The target is a RES family NAD+ phosphorylase from Pseudomonadota: MVRRNFLQIQGVFYRSVLATNAGAVLDPPGPQSAGRYHRHGQPALYMSPLPEWSISAVSGYMREDGLARVLIPISVTDAWVLDQRNEELSLRMGINPQTSNGSWREAIRSGLVPGSWVNADRARASGADGMIDCSRNIPNGWHLCLFRWNEPETPQVKVCGDPINVSLS

The starting design is a 72-residue minibinder: MKDFIKKFEDSKLSDEEVFREFEKLIRKLYKKDKKRRKLLLLIFRLSRNHFKSLDKEEKIKYLKFFYNLIEN

This is the structural model for those sequences.
């Protein structure tokens, strides 16, 4: 019933992680981690439909820390997600895509709840497997954030190719 | 940037010439910053198939993305 409000996503996606974390690429974030669409302790898996979009998303961190990344191809099957590119449908679901675009880090530093967290909470409560993130920098670009995977009745994800080293040395 | 985009719009640059010119620019601007040079070159090289699949209007938007990557 609710699925007609979601977009079905499948295909090969890409995730860039620290080279030391390659074996844990599909693990949920650690309990101290937060991100644009997850609070501390919530599961989230971020990936991009194109390899260069994945690398672009982590490029700032790579310049700051100098640590090697690997780009890992991941197959995704049967994900039903809230598509924030569809503003009208998102608003009917109580999600304002514009409020997902603010700096979630700045909100937390100011003692505020990021708008993206409110939107993700609503998407999780609606039964979505994840959300589409509209890219702020890439024309017509987007990223996928899954909230659940590899459990009964959830999207199936698996590594589907060799990692690509992303070295700055 | 305007001159480069105009050359592409006027069909005076092919897709491959676009990539060669951006690679030259990256190597010139980041001659002493090996880390940023390698990262930008990797991004551009991975972008070839996607760029070639876009229509002309979307390619022009993507050129702005390329310039923003180089300048930031």

The site on the target combines a helical stretch from P51 to D65, the loop from N137 to N140, and the tail from V166 to S169. The binder lays its helix 3 along the helical stretch and tail, while its helix 4 meets the loop and the target's W53. All structures here are predicted, and every outcome is computed from them rather than measured. Each round makes substitutions in the best binder so far, which I call the reference.

With I43H in round 1, the predicted association with the target seems to deteriorate. The binder's I43, in helix 3, rests against the target's I55, and the histidine variant finds no reliable binding pose. A polar ring is probably a poor partner for that aliphatic side chain, and the starting design remains the reference.

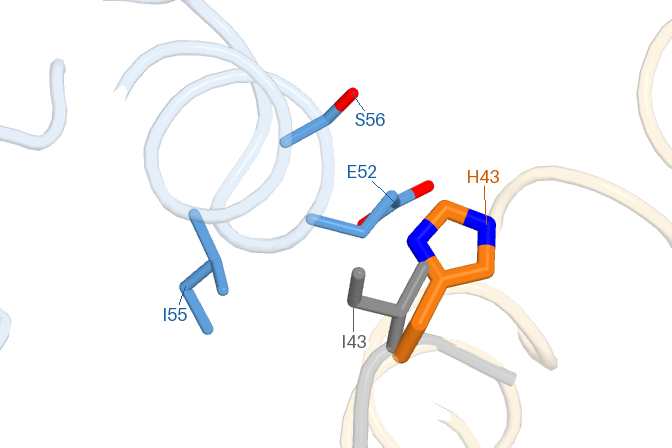
I43H overlaid on the earlier pose near target E52, I55 and S56, with the old side chain gray, the new one orange and target residues blue. Here and below, any dashes link polar atoms that lie close in one sampled model; the description keeps to bonds found in a majority of the models.

If L46V+Y62K is tested, it should come out far behind the reference. The binder's L46 in helix 3 covers the target's P51, and its Y62 in helix 4 hydrogen bonds to the target's W53. Valine has less reach and lysine swaps a ring for a flexible charge, so either could explain why the model cannot place this variant with confidence.

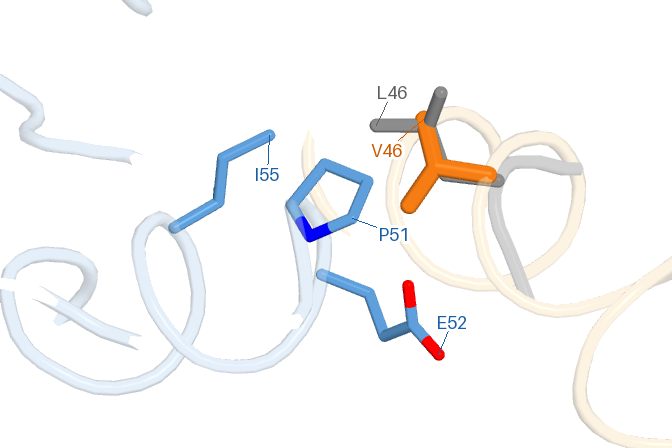
L46V overlaid on the earlier pose, beside target P51, E52 and I55.

The K35L+L39W+L46K variant's predicted affinity drops sharply, and no convincing complex forms. In the reference, binder K35 and L39 both touch the target's L168, and L39 also meets the target's S59. Tryptophan may be too bulky there, and lysine at 46 would put a charge against the target's nonpolar P51, but the effects cannot be separated.

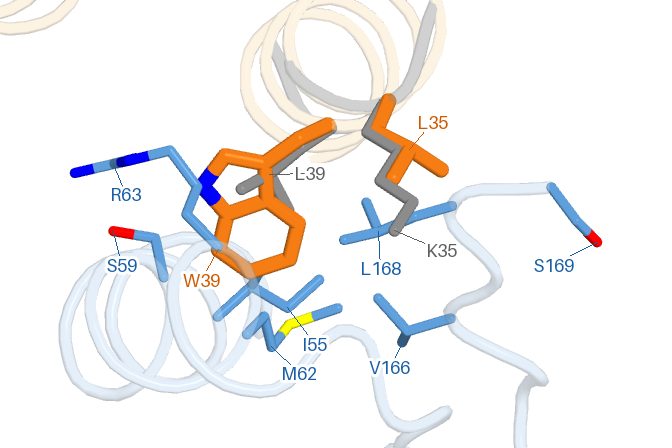
L39W and K35L overlaid on the earlier pose, among target S59, M62, R63 and L168.

Now consider K38Q+L39I+S47N, which tends to make modelled binding much worse. All three sit in helix 3, where K38 hydrogen bonds to the backbone of the target's S169 and S47 lies against the target's E52. Glutamine loses the charge at that chain end, isoleucine branches closer to the backbone than leucine, and asparagine adds bulk. With no trustworthy pose, I can't single out a cause.

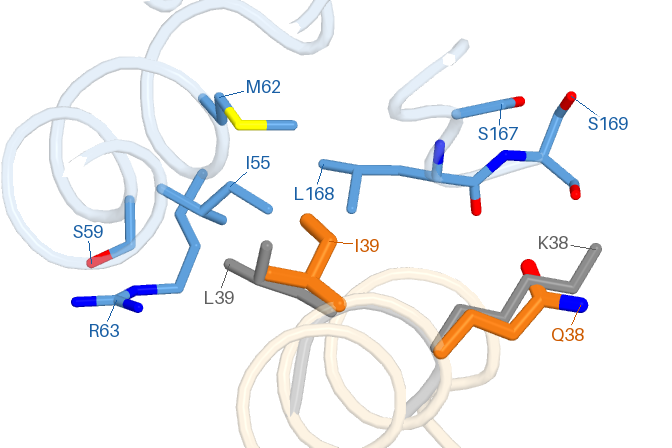
L39I and K38Q overlaid on the earlier pose, near target S59, M62, L168 and S169.

With F65M, the predicted association seems to deteriorate severely. The binder's F65, in helix 4, sits against the target's I138 and P139, and the methionine variant has no dependable pose. Both residues are hydrophobic, so the missing ingredient is probably the flat ring, which stacks well on proline.

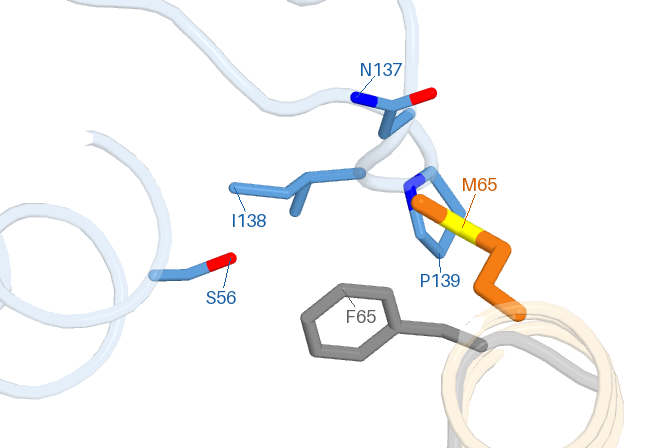
F65M overlaid on the earlier pose, beside target S56, I138 and P139.

If F65W is tested, it should come out far ahead, and it becomes the reference. Tryptophan keeps the contacts with the target's I138 and P139 and also reaches the target's S56, while binder H50 picks up the target's W53. Together with the methionine result, this suggests that the loop rewards a broad aromatic face.

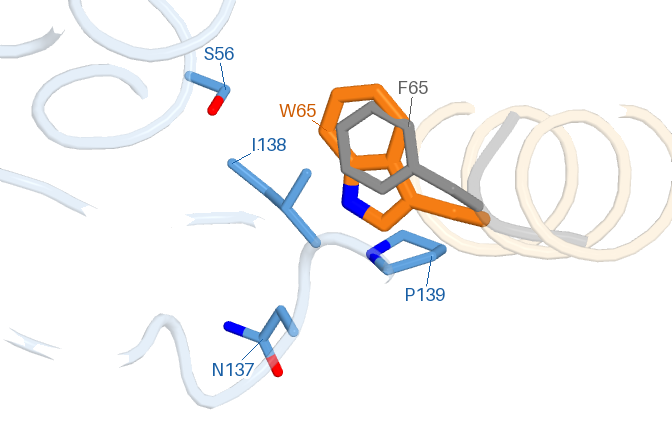
F65W with target S56, N137, I138 and P139.

The K35Y+I43Q+Y62L variant's computed affinity falls a long way, leaving no credible pose. Tyrosine replaces the lysine by the target's L168, and glutamine brings a polar group to the target's I55, as histidine did. Leucine at 62 cannot make the hydrogen bond to the target's W53 and offers no ring to the target's P139, which Y62 now touches. Any of these could contribute.

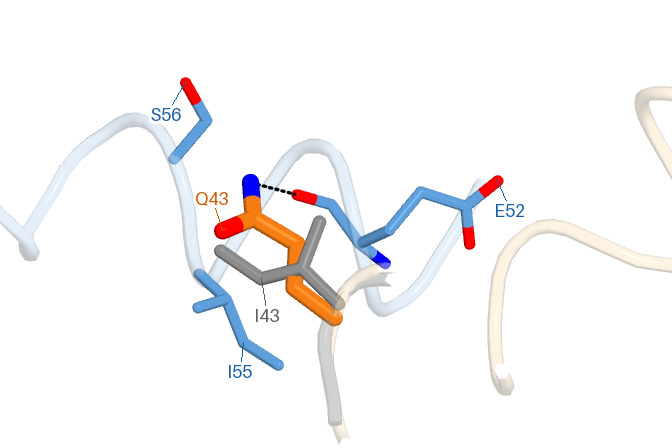
I43Q near target E52, I55 and S56.

Next consider I26A+H50Y, which tends to improve modelled binding, and both substitutions carry forward. Binder position 26, in helix 2, makes no lasting contact with the target as either residue. Tyrosine at 50, in helix 3, touches the target's L50 and W53 just as histidine does, and binder L46 gains the target's E52. The larger ring may fit more snugly, or alanine may act indirectly through the fold, but the contacts don't decide it.

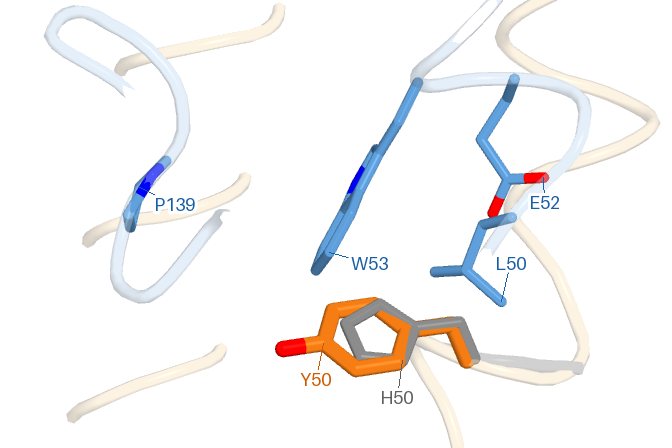
H50Y among target L50, E52, W53 and P139.

With S47A, the predicted association seems to hold, so the reference stays. Alanine lies against the target's E52 as serine does, suggesting that the hydroxyl is dispensable. That glutamate gains a hydrogen bond from binder Y62 and a contact with binder W65, but loses binder L46.

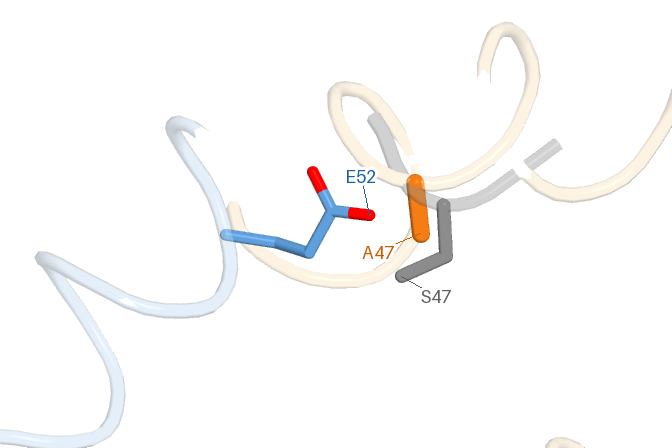
S47A next to target E52.

If S47G is tested, it should come out about level with the reference, and it is not kept. Glycine hardly reaches the target's E52, which again engages binder Y62 and W65. W65 also gains the target's W53, while binder L42 loses the target's I55 and Y62 loses the target's P139. The gains and losses may simply cancel.

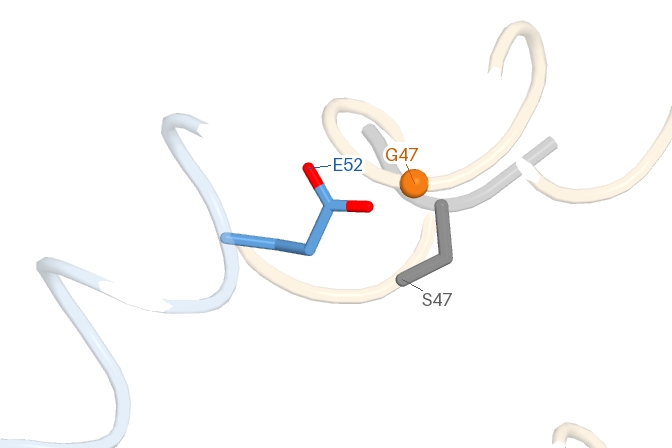
S47G next to target E52.

The R36Y+L42I variant's predicted affinity decreases steeply, with no well-defined complex. The binder's R36, in helix 3, leans on the target's R63 despite their shared positive charge, so removing that repulsion looks attractive on paper. However, a rigid tyrosine may not fit where arginine does, and isoleucine at 42 may disturb the leucine's fit against the target's I55.

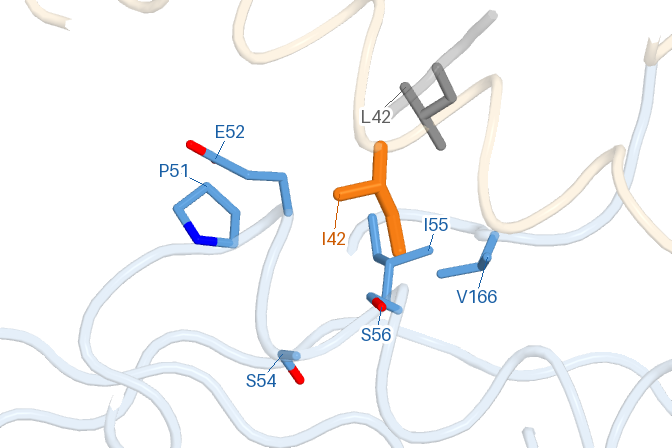
L42I overlaid on the earlier pose, near target P51, I55 and V166.

Consider R36Y+L39I, which tends to worsen modelled binding greatly and also leaves the pose uncertain. Here the leucine being replaced touches the target's I55 and S59. R36Y is common to this round and the previous one, which makes it a suspect, although it is never tried alone.

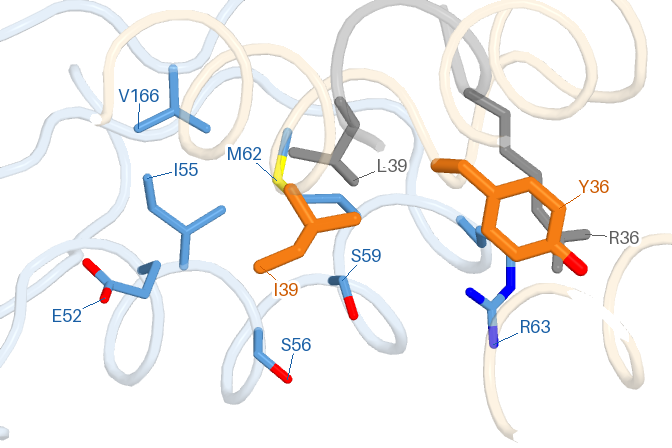
L39I and R36Y overlaid on the earlier pose, near target I55, S59, M62 and R63.

With K35R+L39I+S47A, the predicted association seems to improve, and this becomes the reference. Binder K35 touches only the target's L168, whereas arginine also lies along the target's R63 and G66 and hydrogen bonds to the backbone of the target's R63 and E64. A guanidinium group suits the exposed carbonyls at the end of a helix. Binder position 39 moves from the target's I55 and S59 to its M62, R63 and L168, and A47 stays on the target's E52.

Elsewhere, binder K34, L46 and Y62 gain the target's S169, L71 and E52 respectively, while binder Y50 loses the target's W53 and W65 loses the target's S56. S47A was neutral alone, so R35, I39 or the combination probably accounts for the gain. Evidently L39I can be accommodated, and its earlier losses may owe more to the accompanying substitutions.

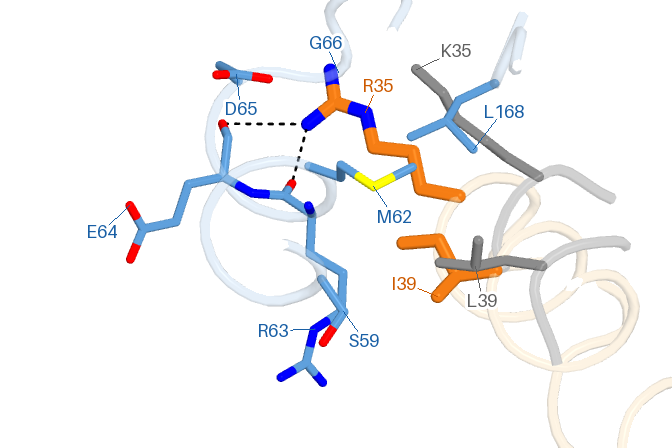
L39I and K35R with target M62, R63, E64, G66 and L168.

If the reversion Y50H is tested, it should come out roughly level, so tyrosine stays. Either ring touches just the target's L50. In this background the two appear interchangeable, which is a reason not to credit the I26A+H50Y gain to tyrosine alone.

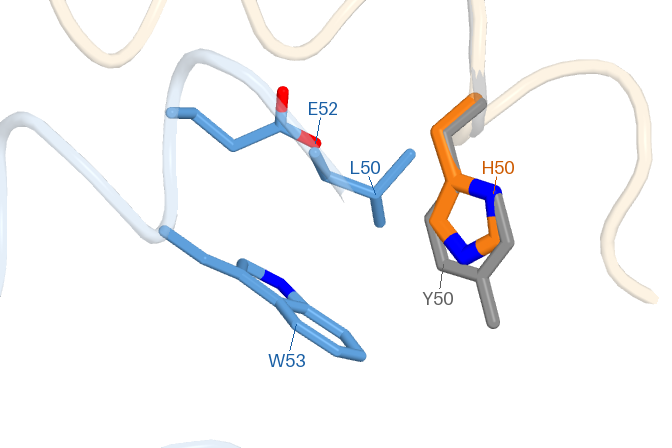
Y50H near target L50, E52 and W53.

The R35H+K38V+A47K variant's computed affinity is much lower, and the model settles on no reliable pose. Histidine is probably too short for the backbone hydrogen bonds of binder R35, and valine cannot replace the bond from binder K38 to the target's S169. Lysine at 47 could in principle pair with the target's E52, but might crowd it instead. The individual effects remain unresolved.

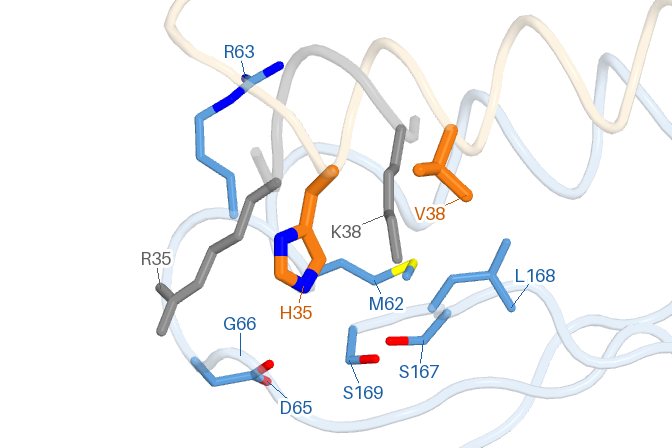
R35H and K38V overlaid on the earlier pose, near target R63, G66, L168 and S169.

The best design overall is I26A+K35R+L39I+S47A+H50Y+F65W, which has a confidently modelled interface and is predicted to bind far better than the start: MKDFIKKFEDSKLSDEEVFREFEKLARKLYKKDKRRRKILLLIFRLARNYFKSLDKEEKIKYLKWFYNLIEN

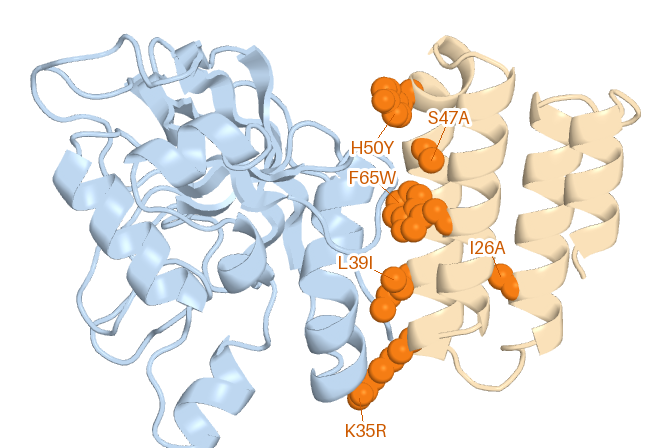
The whole final complex, with the target pale blue, the binder pale orange and the side chains that differ from the start as orange spheres.

For this target, the predictions most clearly favor a large aromatic at binder position 65, ideally tryptophan, against the target's I138 and P139. Along helix 3 they favor aliphatic side chains, with I39 by the target's M62 and L168, and L42, I43 and L46 covering its I55, V166 and P51. The best model flanks that strip with hydrogen bonds, from binder R35 and K38 to the target's backbone, Y62 to the target's E52 and W53, and E58 to the target's N140. Binder position 47 accepts serine, alanine or glycine, and position 50 accepts histidine or tyrosine.

The predictions argue directly against methionine at 65 and histidine at 43. More tentatively, because these appear only in combinations, they disfavor shortening or charging L46, replacing L42, Y62 or K38, putting tyrosine at 36, and placing bulky residues at 39 or 47.